Scientist: The target is a Nudix hydrolase domain-containing protein from the Patescibacteria group: MSKFQKIESIGIVLLNAQNKVLVVFKKMTRVWEYPQGTREVNEDPLETLKREVAEETNIKNFRLVKDFCKKTYYRFSRDKELFDKTVTYFLGMTNEEVKLSEEHEQYRWCSFEEANRLFRHENHKKVLEAVVKRLGQPLIYLD

The starting nanobody, numbered sequentially along its chain, is: DVQLQASGGGSVQAGGSLRLSCVASQNIDDIVYMGWYRQVPGSQRERVALILNGAIFYAGSVEGRFTISRDNAKNSIYLQMNNLKPEDSAVYYCRAYRGRPYWGQGTQVTVSS

Co-folded model of the target and the binder:
Amino acid sequence: MSKFQKIESIGIVLLNAQNKVLVVFKKMTRVWEYPQGTREVNEDPLETLKREVAEETNIKNFRLVKDFCKKTYYRFSRDKELFDKTVTYFLGMTNEEVKLSEEHEQYRWCSFEEANRLFRHENHKKVLEAVVKRLGQPLIYLD
Amino acid sequence: DVQLQASGGGSVQAGGSLRLSCVASQNIDDIVYMGWYRQVPGSQRERVALILNGAIFYAGSVEGRFTISRDNAKNSIYLQMNNLKPEDSAVYYCRAYRGRPYWGQGTQVTVSS
């Protein structure tokens, strides 16, 4: 019980053409979050990212922004087990429309201010702050 | 077409160190995704370490012992392997992804007890 199980997740801050942030409302936890998911066995992080975005939002195409990643870290307990969770967030752009998965009730394209108000966790707010800082520099997309 | 050349393998005693190198045929600045895999005969290749857009990921079995790095000026990635164990013995391959995967030739690492 002194050993933490590791969870490695990949997430993304997706922006649309109006620089609105995509946030999704997860049914099970009842919180707003960025699209994210846990890596499957033998899955590369890029494969995880593409799969999770498509599964949660039906967005198939997006472009990653060069020179942005933000790793967050927190610990929690569930059912008497201890967990170390790391989420690595990337920044991307899309022009596609959202179609939610069954695990999410709602989505919103938010201003940065609105997203900040919706987030409960400081980690989500810190990721948003990092994105705002990154957007102060010229964007180069990865293909 | 990206050509990758891996080198730096060899034989070493358990607890030893090796440094693998992988050189690409072209500029790697815009290659978002590069890494190292390994394969034991009769098994599938497994991911060891990779860099995705500046984020670094390790297999659990090598975390804390191996370090991946990238030098864009030399069009190279590296794998520093410390505290090697017999179970690290394998053929190590470098990989780059640019629309599709590209693989280097393998370099043999053999760790004796």

Colleague: All structures and binding effects here are model predictions, not experimental measurements.

Scientist: The first mutant is P101V, at a CDR3 proline with no lasting target contact. What happens?

Colleague: It comes out ahead in the prediction and becomes the working design. Valine makes no lasting contact either. Binder R47 trades its bonds to target E43 and D44 for packing against R39, which doesn't clearly explain the gain.

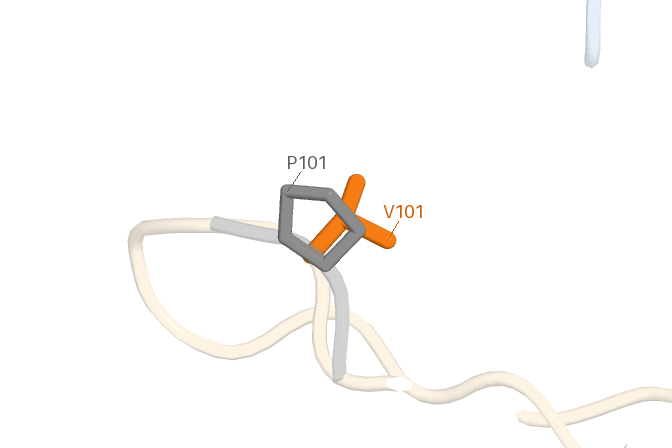
P101V, with the old side chain gray and the new orange; target residues, otherwise blue, are too distant to draw. Only one of the repeated predictions is pictured each time, with dashes for its possible hydrogen bonds; the description keeps to bonds found in a majority of the models.

Scientist: What about Y97I? That CDR3 tyrosine rests against target L46 and hydrogen-bonds to K50.

Colleague: That is a predicted loss, so tyrosine stays. Isoleucine keeps neither contact, though that alone may not be the cause.

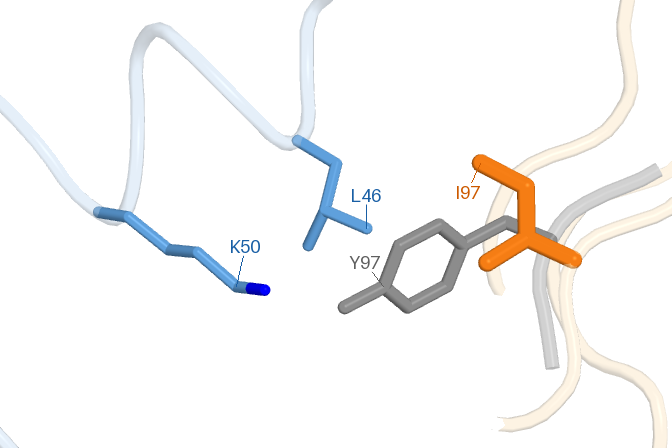
Y97I beside target L46 and K50.

Scientist: In CDR1, Y33 touches target D44 and L46 and hydrogen-bonds to D44. How does Y33E fare?

Colleague: It brings a large predicted gain and joins the working design. Glutamate still touches target L46 and now hydrogen-bonds to its backbone. That bond probably outweighs the repulsion from nearby D44.

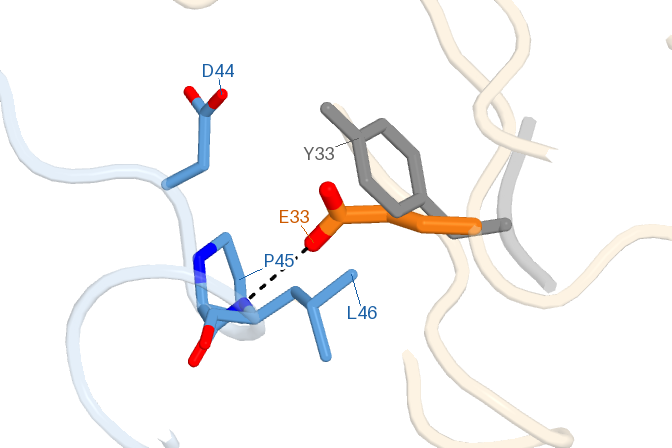
Y33E with target D44, P45 and L46.

Scientist: L52 in CDR2 sits against target P45, L46 and F90. What does L52F do?

Colleague: It comes out behind in the prediction. The ring keeps those contacts and also reaches target L49 and L64, while binder Y97 loses its bond to target K50. The extra bulk may nudge the binder out of its best fit.

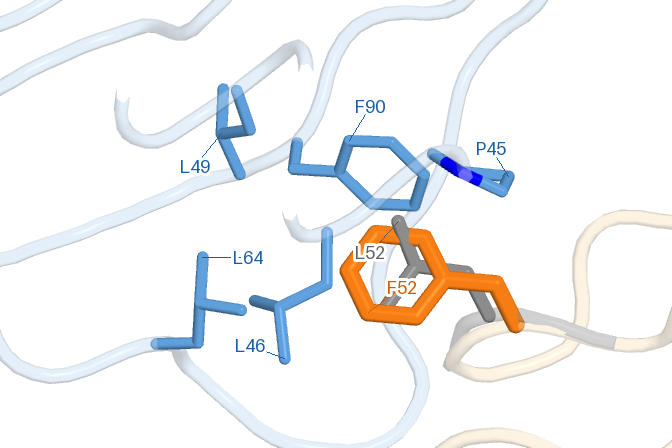
L52F among target P45, L46, L49, L64 and F90.

Scientist: And F57L? This CDR2 ring contacts target E8, I10, P45, T88 and F90.

Colleague: The swap is predicted to be very damaging. No reliable binding arrangement emerges, perhaps because leucine cannot cover this broad patch as a flat ring does.

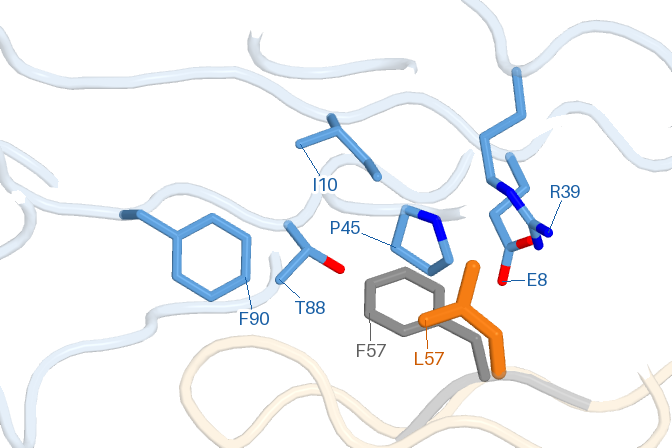
F57L laid onto the earlier design's pose, near target E8, I10, P45, T88 and F90.

Scientist: Nearby, binder A55 touches target C69 and F90. What comes of A55L?

Colleague: A large predicted loss, with the binder's placement left uncertain. Leucine is nonpolar too, so the likely problem is too little room.

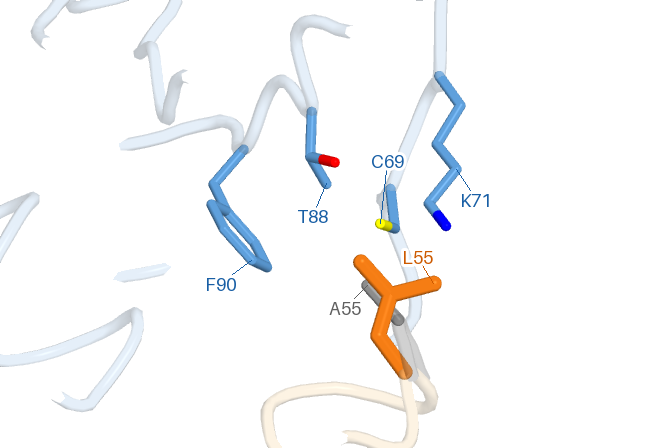
A55L with target C69, K71, T88 and F90.

Scientist: R98 in CDR3 has no consistent partner on the target. How about R98L?

Colleague: It is predicted to be tolerated, with no real change, and isn't kept. Leucine finds no partner either, which may be why the swap matters so little.

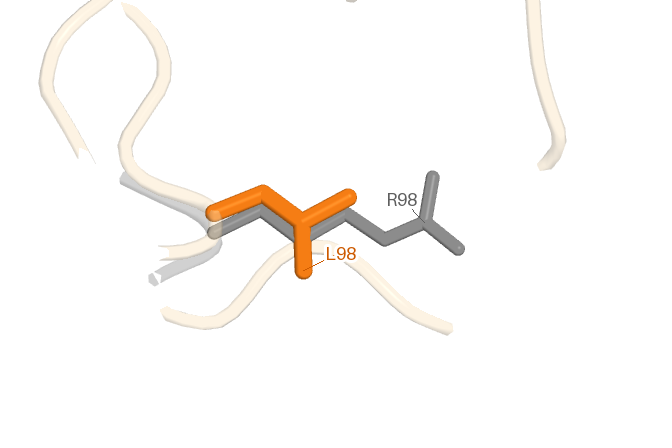
R98L, with no target residue near enough to draw.

Scientist: Back at binder L52, against target P45, L46 and F90, what happens with L52H?

Colleague: This mutant falls far behind in the prediction and has no dependable pose. Polar histidine probably suits those nonpolar neighbors poorly.

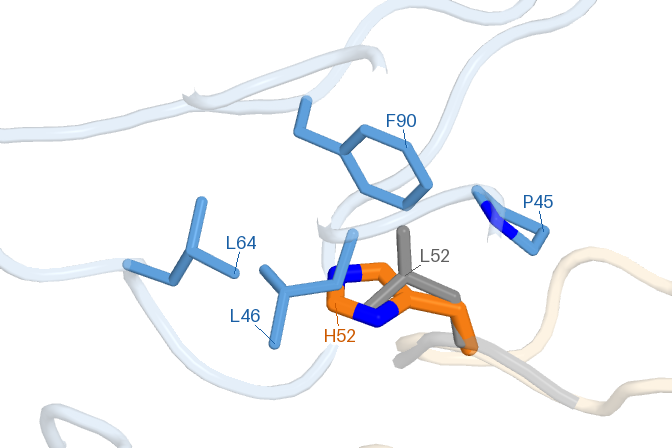
L52H laid onto the earlier design's pose, near target P45, L46, L64 and F90.

Scientist: And F57I, replacing the ring that spans target E8, I10, P45, T88 and F90?

Colleague: The predicted loss is large, and the binder cannot be placed with confidence. Isoleucine, like leucine, is hydrophobic, so the ring's size and shape seem to matter.

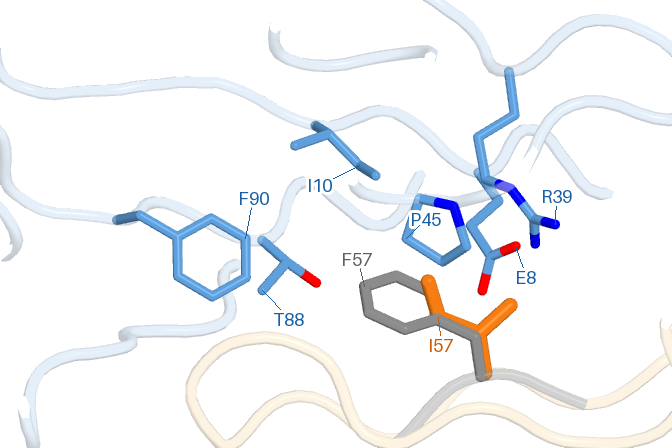
F57I laid onto the earlier design's pose, near target E8, I10, P45, T88 and F90.

Scientist: Binder E33 touches target L46 and bonds to its backbone, close to negatively charged D44. What does E33G give?

Colleague: A predicted loss, so glutamate stays. Glycine has no lasting contact, and the backbone bond from binder I56 to target K71 also goes. Removing the repulsion apparently doesn't repay losing the hold on target L46.

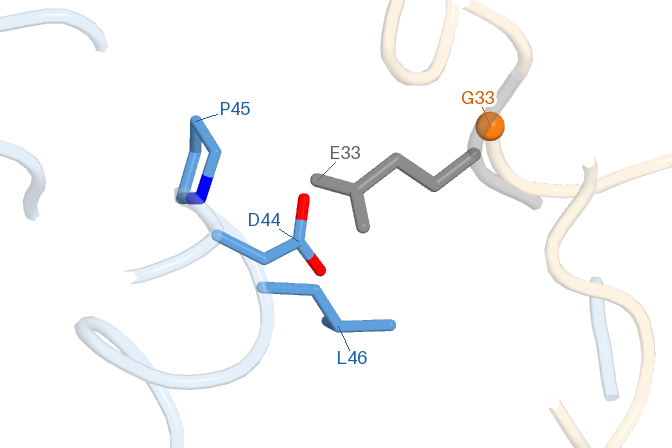
E33G beside target D44, P45 and L46.

Scientist: L50 in CDR2 lies against target D44 and P45. How does L50R do?

Colleague: It comes out far behind in the prediction. Arginine keeps both contacts and forms a salt bridge with target D44, but sits near positively charged target R39. That repulsion, or the cost of burying a long charged side chain, may outweigh the bridge.

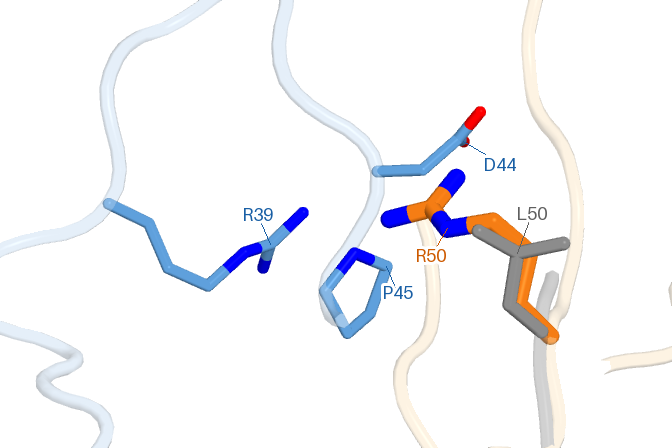
L50R with target R39, D44 and P45.

Scientist: R95 in CDR3 forms a salt bridge with target D44. What about R95N?

Colleague: It is predicted to be highly damaging, leaving no trustworthy pose. Asparagine is shorter and neutral, so the missing bridge is the likely cause.

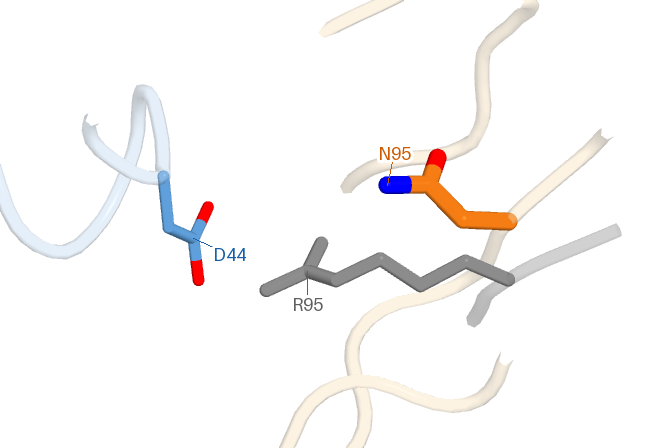
R95N beside target D44.

Scientist: G99, also in CDR3, only grazes target D143. Does G99R change anything?

Colleague: It comes out about level in the prediction, so glycine stays. Arginine lies against target D143, and their backbones hydrogen-bond. That residue ends the chain and may be too mobile to offer much.

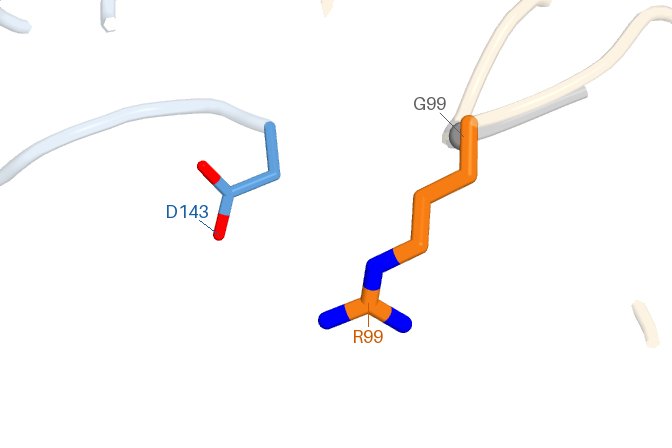
G99R beside target D143.

Scientist: Binder Y97 still touches target L46 and bonds to K50. What happens with Y97D?

Colleague: The swap is predicted to be advantageous and enters the working design. Aspartate merely brushes target L46, while binder R47 gains a salt bridge with target E47. Isoleucine also gives up the tyrosine's contacts yet falls behind in an earlier design, so the benefit may be indirect or reflect the negative charge. The contacts don't settle it.

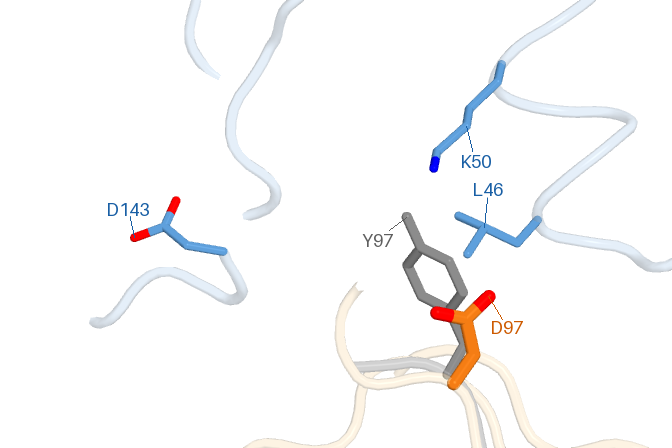
Y97D with target L46, K50 and D143.

Scientist: In this working design, binder F57 contacts target E8, I10, R39, P45 and T88. How does F57L fare here?

Colleague: Again there is a large predicted loss and no reliable placement. The need for the ring appears to persist.

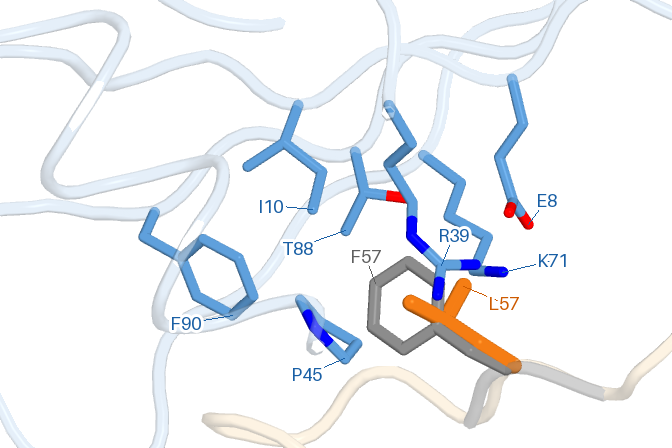
F57L laid onto the earlier design's pose, near target E8, I10, R39, P45 and T88.

Scientist: And A55W, at the alanine touching target C69 and F90?

Colleague: It lands far behind in the prediction, without a convincing pose. Together with the leucine mutant, this suggests a space that fits only a small side chain.

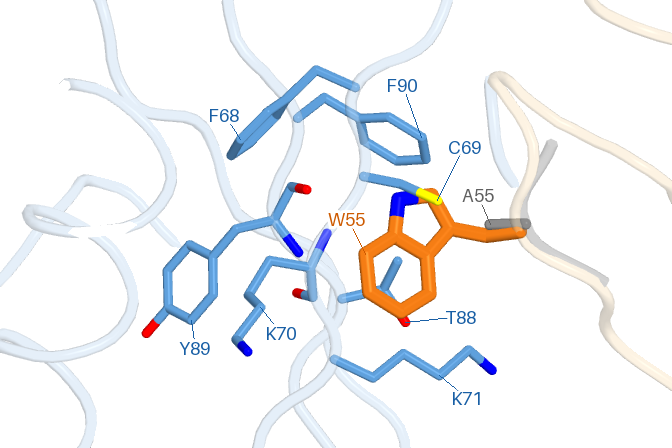
A55W laid onto the earlier design's pose, near target F68, C69, K71, T88 and F90.

Scientist: Which design is best overall?

Colleague: The one carrying P101V, Y33E and Y97D, which comes out far ahead of the start in the prediction and has a confidently modelled interface: DVQLQASGGGSVQAGGSLRLSCVASQNIDDIVEMGWYRQVPGSQRERVALILNGAIFYAGSVEGRFTISRDNAKNSIYLQMNNLKPEDSAVYYCRADRGRVYWGQGTQVTVSS

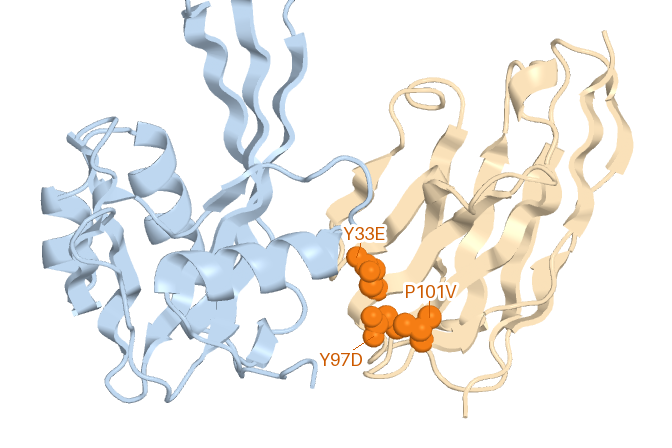
The final complex, with the target pale blue, the binder pale orange and the changed side chains as orange spheres.

Scientist: So what does this target want from a binder?

Colleague: The predictions favor a closely fitted, largely nonpolar CDR2. That means leucines at 50 and 52 against target P45, a small alanine at 55 against target C69 and F90, and a phenylalanine ring at 57 across target I10, P45 and T88. Binder N53 hydrogen-bonds to the backbone of target V65, D67 and F68, though no swap tests it.

Polar contacts center on target D44, which pairs with binder R95, R47 and Y37. Of these only R95 is tested, and its long, positive side chain looks important. The predictions also favor glutamate at binder 33, reaching the backbone of target L46, and, for less clear reasons, aspartate at 97 and valine at 101.

On the binder, they argue against extra bulk at 52 or 55, histidine at 52, smaller aliphatic residues at 57, glycine at 33, isoleucine at 97, losing the arginine at 95, and adding one at 50 beside target R39.